Designing an antibody against a bacterial MSMEG_0570 family protein

The target is a bacterial protein of the MSMEG_0570 family. Its site is largely helical, mixing charged side chains with hydrophobic patches.

Target sequence: MPEINFKIQWPDGKQETCYSPSLVVKKYFESGECYTVSDFVARSREALTIASDRVQAKYGFPCSRAIGQLQRIETTAKRYDASSDKQVTFLGFE

Starting antibody Fv: VH: EVQLQQSGADLVKPGASVKLSCTASGFSIYANDVHWVKQRPEQGLEWIGRIYLRIRRTKYDPKFQGKATITTDTSSNTAYLQLSSLTSEDTAVYYCASDSDDDSFHLAYWGQGTSVTVSS VL: DIQMTQSPASLSASVGETVTITCRASGNIGNDLAWYQQKQGKSPQLLVYSASYLLDGVPSRFSGSGSGTQYSLKINSLQPEDFGSYYCQHGTIGADTFGGGTKLEIK

Structure prediction before any mutation:
Amino acid sequence: MPEINFKIQWPDGKQETCYSPSLVVKKYFESGECYTVSDFVARSREALTIASDRVQAKYGFPCSRAIGQLQRIETTAKRYDASSDKQVTFLGFE
Amino acid sequence: EVQLQQSGADLVKPGASVKLSCTASGFSIYANDVHWVKQRPEQGLEWIGRIYLRIRRTKYDPKFQGKATITTDTSSNTAYLQLSSLTSEDTAVYYCASDSDDDSFHLAYWGQGTSVTVSS
Amino acid sequence: DIQMTQSPASLSASVGETVTITCRASGNIGNDLAWYQQKQGKSPQLLVYSASYLLDGVPSRFSGSGSGTQYSLKINSLQPEDFGSYYCQHGTIGADTFGGGTKLEIK
């Protein structure tokens, strides 16, 4: 199963390289697009949950890296109010 | 176990419309992309468009905007391709195809194809 | 949008030969490329995804390679069942496009 990294920029300018064990994340993001923090989290949760489910279907247990990646995204997102219009920039896939 | 079963061949007149069906078994059309592909006689493959219900996204190749409409009925696990204002250029075999659970951007499953013939 | 240029358009080869089919993208596609085989009168069948991953059940004499804008499908030790048409495809959320195809005929 191919895996992939993706790079984002949080509203404060910090960049993060994120991990997915599945290419399904490519269905959820376009390079150069901006997403509100809440929208980015919602898309990330769906994509990384599917990615972990695919690992579980193939190997018999969930992907701890995908779950950990989602937890990091959710933790960082808590720095911003749910109603905020601040945006994450999706920089691309690596 | 995974199958895409397409509707039977159609002979139609110019100016009419046709609606082709593609019923999935062994997977859910909600969880995977469904694509439509055209192949004219002795010609290559042309991508028409896709639908991904999970994020409510439908995309068409610009050549097929206004010609093709992709819809679904999740209760019957069926995708549809409607072709409007038919001309002789629409005479082709039409395939539905779907991606694999292993990777989101390759067409692992193909229907048997539906032949559409447009003649006066 | 990305355009795919596939070459050659047709190819004749003998059983046991090695053949290579190429696909060039108009921009970097980041290994978002698949290869399909279509035997006459049949639906296409996936061979290779993500440029280099063989689908389970595909013979190991098939291999995909490439990066950036240049991609290849190689068939080692050509067998009679390998003749037919071959297509590359680039597929993302933003673009889906087939190459023009390569008809592989046995000499």
């Amino acid at each position: 199963m191919p895996e992939i990294n993706f790079k984002i920029q949080w509203p404060d300018g910090k960049q993060e390289t994120c991990y997915s064990p599945s290419l399904v994340v490519k269905k959820y993001f376009e390079s150069g697009e901006c997403y509100t923090v809440s929208d980015f989290v919602a898309r990330s949760r769906e994509a990384l949950t599917i990615a972990s489910d695919r690992v579980q279907a193939k190997y018999g247990f969930p992907c701890s890296r995908a779950i950990g990646q989602l937890q990091r995204i959710e933790t960082t997102a808590k720095r911003y109010d749910a109603s905020s219009d601040k945006q994450v920039t999706f920089l691309g896939f690596e | 176990e995974v199958q895409l079963q397409q509707s039977g061949a159609d002979l139609v007149k110019p100016g009419a419309s046709v609606k082709l069906s593609c019923t999935a078994s062994g997977f859910s059309i909600y969880a995977n992309d469904v694509h439509w592909v055209k192949q004219r006689p002795e010609q290559g493959l042309e991508w028409i468009g896709r639908i991904y219900l999970r994020i409510r996204r439908t995309k068409y190749d610009p050549k097929f905007q206004g010609k093709a409409t992709i819809t679904t009925d999740t209760s019957s696990n069926t995708a549809y391709l409607q072709l409007s204002s038919l001309t002789s250029e629409d005479t082709a075999v039409y395939y539905c195809a779907s991606d694999s659970d292993d990777d989101s951007f390759h067409l692992a499953y193909w229907g048997q194809g539906t032949s559409v013939t447009v003649s006066s | 949008d990305i355009q795919m240029t596939q070459s050659p358009a047709s190819l004749s080869a003998s059983v046991g030969e090695t053949v290579t089919i190429t696909c060039r993208a108009s921009g970097n596609i980041g290994n978002d490329l698949a290869w399909y085989q279509q035997k006459q009168g049949k639906s296409p069948q996936l061979l290779v995804y993500s440029a280099s991953y063989l689908l389970d059940g595909v013979p190991s004499r098939f291999s995909g390679s490439g990066s950036g804008t240049q991609y290849s499908l190689k068939i080692n030790s050509l067998q009679p069942e390998d003749f037919g048409s071959y297509y590359c495809q680039h597929g993302t959320i933003g673009a889906d496009t087939f190459g023009g195809g390569t008809k592989l005929e046995i000499k």

All structures and binding effects here are predicted by computation, not measured in a laboratory. Numbering is sequential along each chain, and antibody residues are marked heavy or light.

At the start, target K27 forms salt bridges with heavy D33 and heavy D99, and target K26 with light D32. Heavy Y52 and heavy I55 lie against target Y28. Heavy R54 and heavy R57 pair with target E46 and E30, respectively, while light Y49 and light Y53 rest on target P2.

1. Heavy F105I + light G30K is predicted to be beneficial and becomes the running best. The heavy-chain phenylalanine lies against target K26 and K27, whereas the smaller, branched isoleucine meets K26 and hydrophobic L23. Light K30 hydrogen-bonds to the backbone of target F93, where glycine makes no lasting contact. Elsewhere, heavy R50 and heavy R57 gain salt bridges to target E30 and E33, and heavy D102 gains a backbone hydrogen bond to target R54. Either mutation could be responsible.

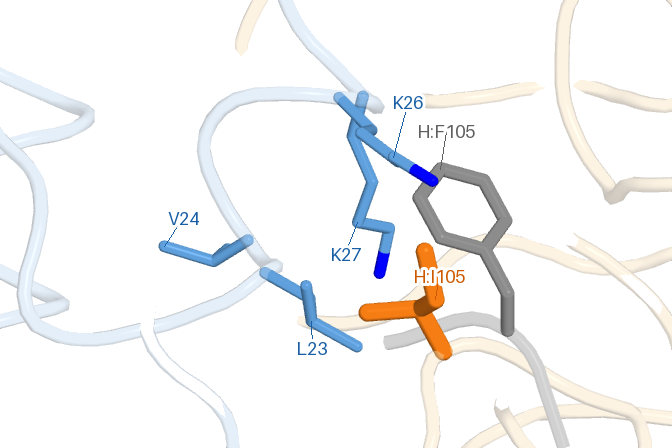
Heavy F105I beside target L23, V24, K26 and K27, with the old side chain gray, the new one orange and target residues blue. Dashes in these pictures mark polar contacts in a single prediction; the text follows the consensus of the predictions, so the two can differ.

2. Heavy S100F + light S50G is predicted to bind worse than the running best. Heavy S100 only grazes target R54, as light S50 does target P2 and L23. The mutant cannot be placed reliably on the target, so contacts do not explain the loss.

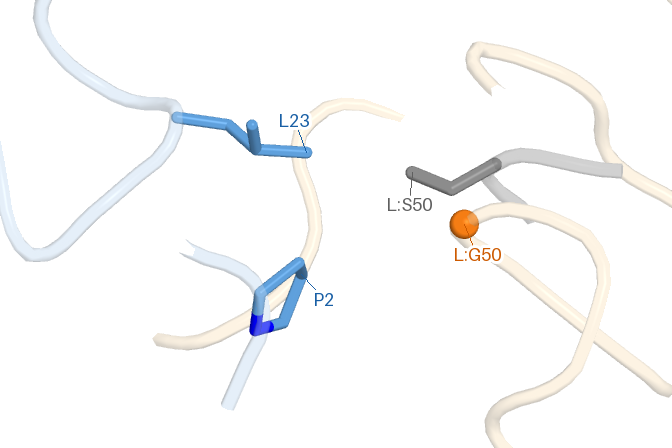
Light S50G beside target P2 and L23.

3. Light Y49T + light Y53G is computed to be unfavorable. Both tyrosines rest on target P2, and neither replacement holds a contact. The hydrogen bonds from heavy D102 and light K30 also disappear. Aromatic rings stack well against proline, so losing that surface is a plausible cause.

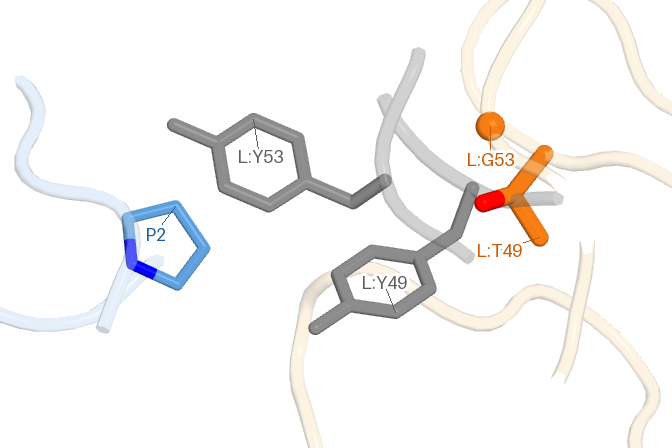
Light Y49T + light Y53G beside target P2.

4. Light Y53D + light I93L is predicted to be deleterious. The aspartate gives up the tyrosine's contact with target P2, and light Y49 loses it too. Light I93 touches target K26, K27 and E30, but the leucine meets target F93 instead, while the light K30 hydrogen bond moves from target F93 to E94. Together these changes suggest that the light chain shifts.

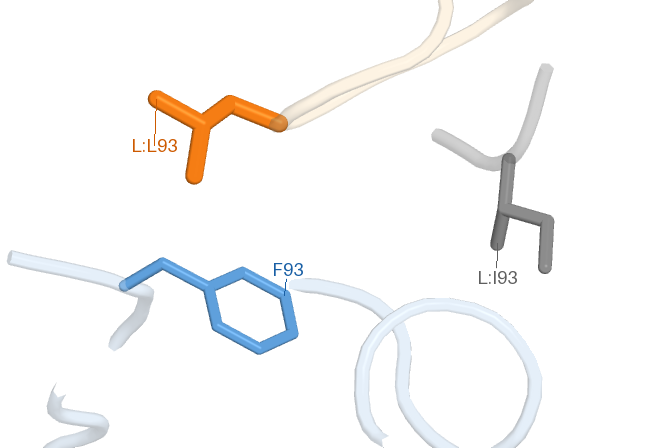
Light I93L beside target F93, with the old binder laid onto the new pose.

5. Heavy D99G + light Y53L is predicted to bind far worse. It removes a salt bridge to target K27 and an aromatic ring on target P2. No trustworthy model of the complex emerges. Depriving the lysine of an acidic partner is probably costly, although the two effects cannot be separated.

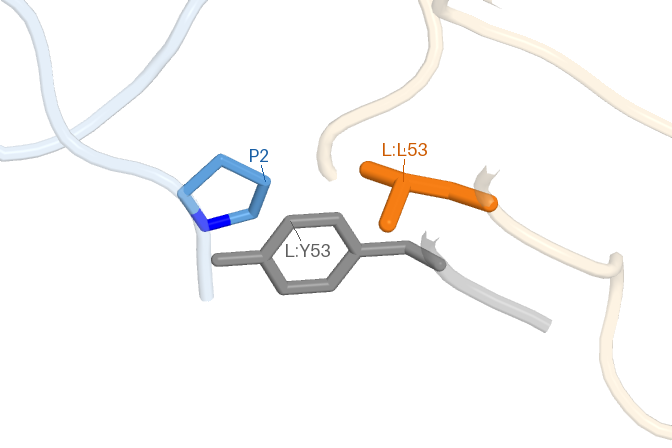
Light Y53L beside target P2.

6. For heavy S100R + light D32E, the computed effect is unfavorable. The longer glutamate keeps the salt bridge to target K26, but the arginine finds no stable partner where serine brushes target R54. Heavy R50 loses its bridge to target E30, and heavy D102 its hydrogen bond to target R54. Adding positive charge near a target arginine may contribute.

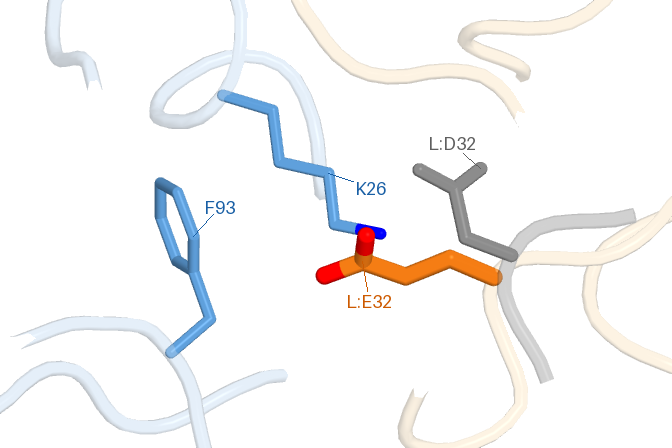
Light D32E beside target K26 and F93.

7. Heavy A31D + light I93H is predicted to bind better, and both mutations carry forward. Heavy D31 lightly touches target K27, where alanine has no lasting contact. Light H93 only skims target E30, replacing the isoleucine's packing against K26, K27 and E30. These contacts do not explain the gain, though extra negative charge near the lysine may help.

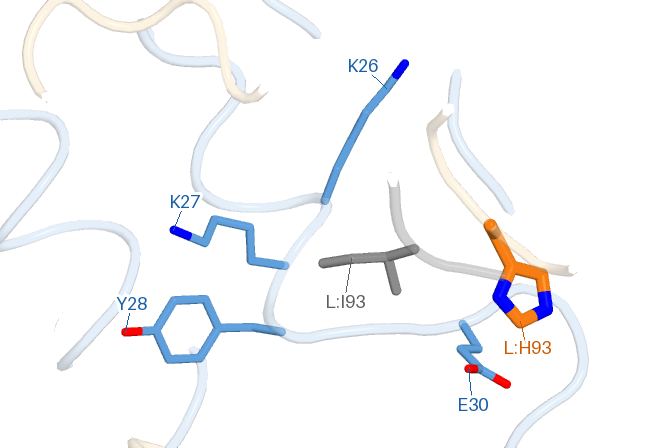
Light I93H beside target K26, K27, Y28 and E30.

8. Heavy Y52R + light T92S is predicted to be deleterious relative to the new running best. The arginine stays against target K27 and hydrogen-bonds to the backbone of K26, but lacks the tyrosine's packing and hydrogen bond with target Y28. It bridges to target E30 while heavy R57 loses that bridge, so one pairing seems merely to replace another. Neither residue at light position 92 holds a contact.

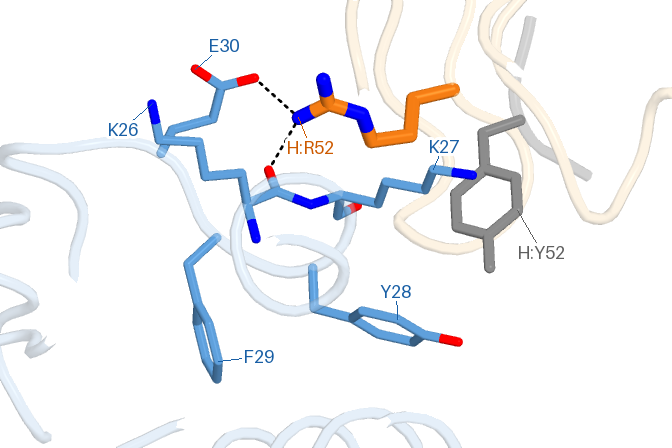
Heavy Y52R beside target K26, K27, Y28, F29 and E30.

9. With light K30R + light D32N, the antibody is predicted to bind worse. The arginine only grazes target F93, losing the lysine's hydrogen bond, and the asparagine reduces the salt bridge with target K26 to a hydrogen bond. Heavy I105 also comes away from target L23 and K26. New heavy-chain contacts elsewhere apparently do not compensate.

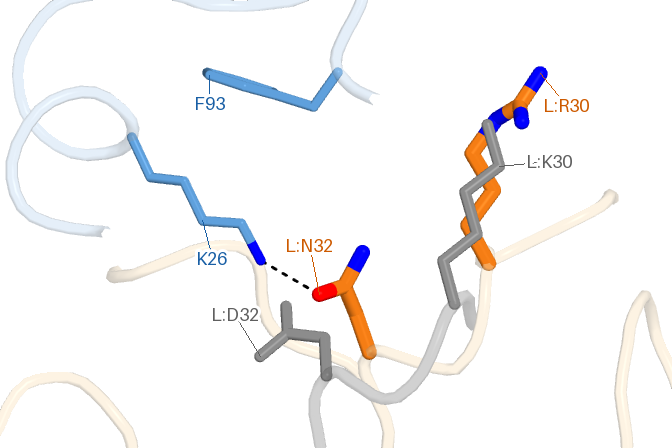
Light K30R + light D32N beside target K26 and F93.

10. Heavy N32Y is predicted to be strongly beneficial and joins the running best. The asparagine just brushes target K27, and the tyrosine only brushes K27 and R54. The larger changes are nearby: heavy D102 now packs against target R54 and forms a salt bridge with it, and heavy R54 gains contact with target I50, although heavy D103 leaves target M1. The ring may act indirectly, by positioning the CDR-H3 loop that carries heavy D102.

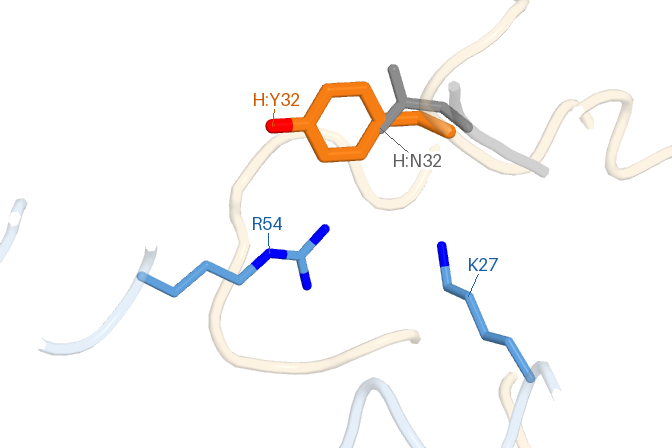
Heavy N32Y beside target K27 and R54.

11. Heavy R54M + heavy R57L is computed to be highly unfavorable. These arginines form salt bridges with target E46 and E30, and heavy R54 also lies against target I50. Hydrophobic replacements cannot pair with acids, which likely explains the loss, but the mutant's placement is too uncertain to confirm it.

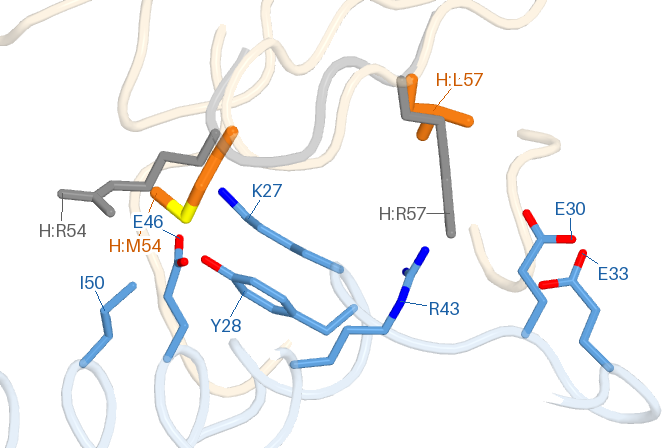
Heavy R54M + heavy R57L, laid onto the earlier design's pose, near target E30, R43, E46 and I50.

12. Heavy I55L is predicted to be neutral, so the running best keeps isoleucine. Both isomers sit against target Y28, suggesting that this hydrophobic contact tolerates a change in branching.

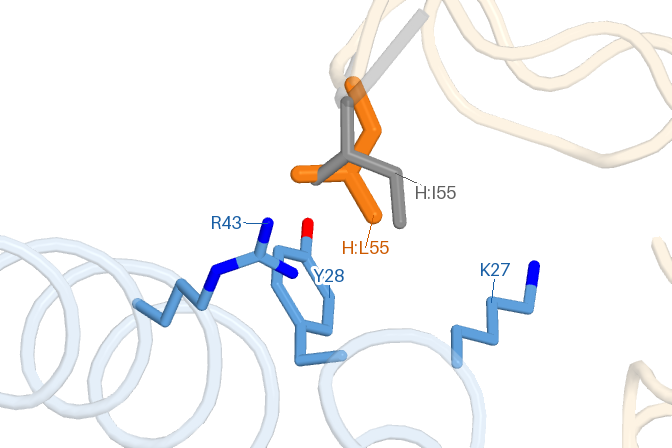
Heavy I55L beside target K27, Y28 and R43.

13. Heavy I105F + light H93S is predicted to bind much worse. The restored phenylalanine touches target K26 and K27 but misses L23. Light H93, which in the current running best lies against both lysines, gives way to a serine with no stable contact. Heavy D102 also loses its hydrogen bond, packing and salt bridge with target R54. Either mutation, or both, may drive this disruption.

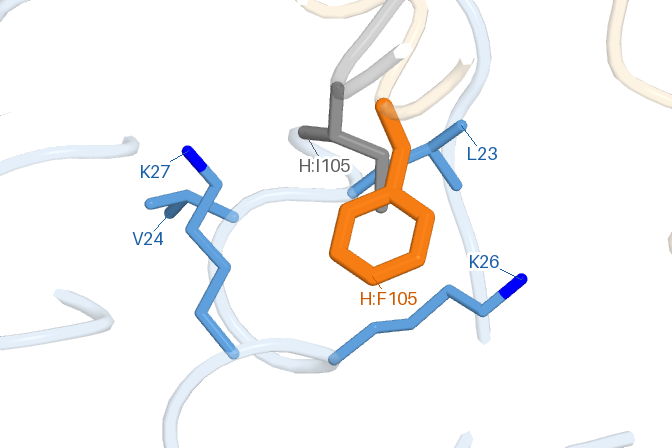
Heavy I105F beside target L23, V24, K26 and K27.

14. Heavy R57W is predicted to be deleterious. Tryptophan preserves packing against target E30 and removes a positive charge close to target R43, but cannot form the salt bridge to E30. That bridge appears to be worth more than relief from the repulsion.

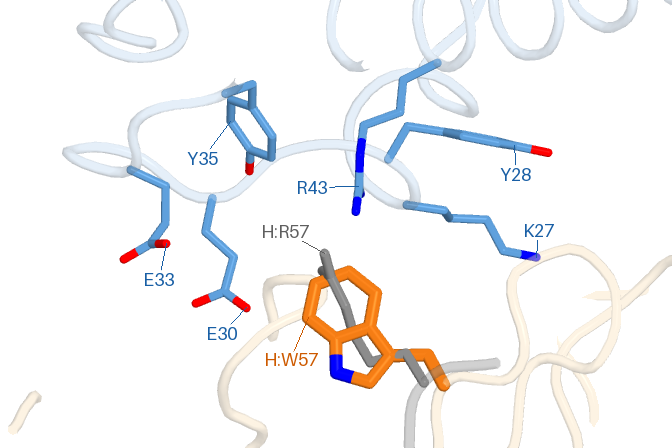
Heavy R57W near target E30, E33, Y35 and R43.

15. Light T92S alone is predicted to be neutral and is not kept. Threonine only skims target K26, and serine holds no contact. This points to heavy Y52R as the likely cause of the loss in mutant 8, although the backgrounds differ.

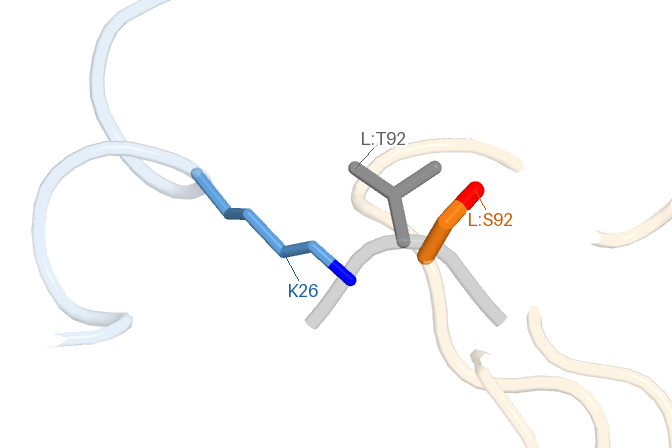
Light T92S beside target K26.

The best design overall is mutant 10, which carries heavy A31D + N32Y + F105I and light G30K + I93H. It is predicted to bind far better than the start, and its interface is modelled with confidence.

Final sequence: VH: EVQLQQSGADLVKPGASVKLSCTASGFSIYDYDVHWVKQRPEQGLEWIGRIYLRIRRTKYDPKFQGKATITTDTSSNTAYLQLSSLTSEDTAVYYCASDSDDDSIHLAYWGQGTSVTVSS VL: DIQMTQSPASLSASVGETVTITCRASGNIKNDLAWYQQKQGKSPQLLVYSASYLLDGVPSRFSGSGSGTQYSLKINSLQPEDFGSYYCQHGTHGADTFGGGTKLEIK

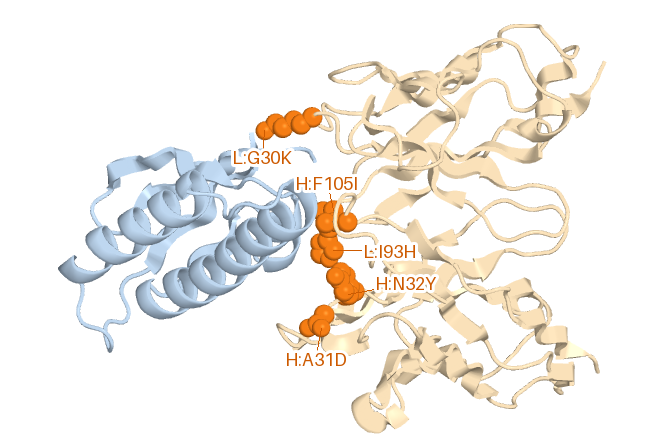
The whole final complex, with the target pale blue, the binder pale orange and side chains that differ from the start as orange spheres.

Against this target, the predictions favor matched charges. Aspartates serve the basic residues: heavy D33 and heavy D99 at target K27, light D32 at target K26, heavy D102 at target R54 and heavy D103 at target K58. Arginines at heavy 54 and 57 serve target E46 and E30.

Around these pairs, the predictions favor tyrosine at heavy 52 and isoleucine or leucine at heavy 55 against target Y28, with tyrosines at light 49 and 53 on target P2. Heavy I105 and light H93 cover target K26 and K27, and the isoleucine also reaches L23, though neither is tested alone. Tyrosine at heavy 32 gives the only gain traceable to a single mutation, despite little direct contact. The predictions argue against neutralizing the salt-bridging residues, replacing the interface tyrosines with small or charged side chains and, more tentatively, putting bulky residues at heavy 100.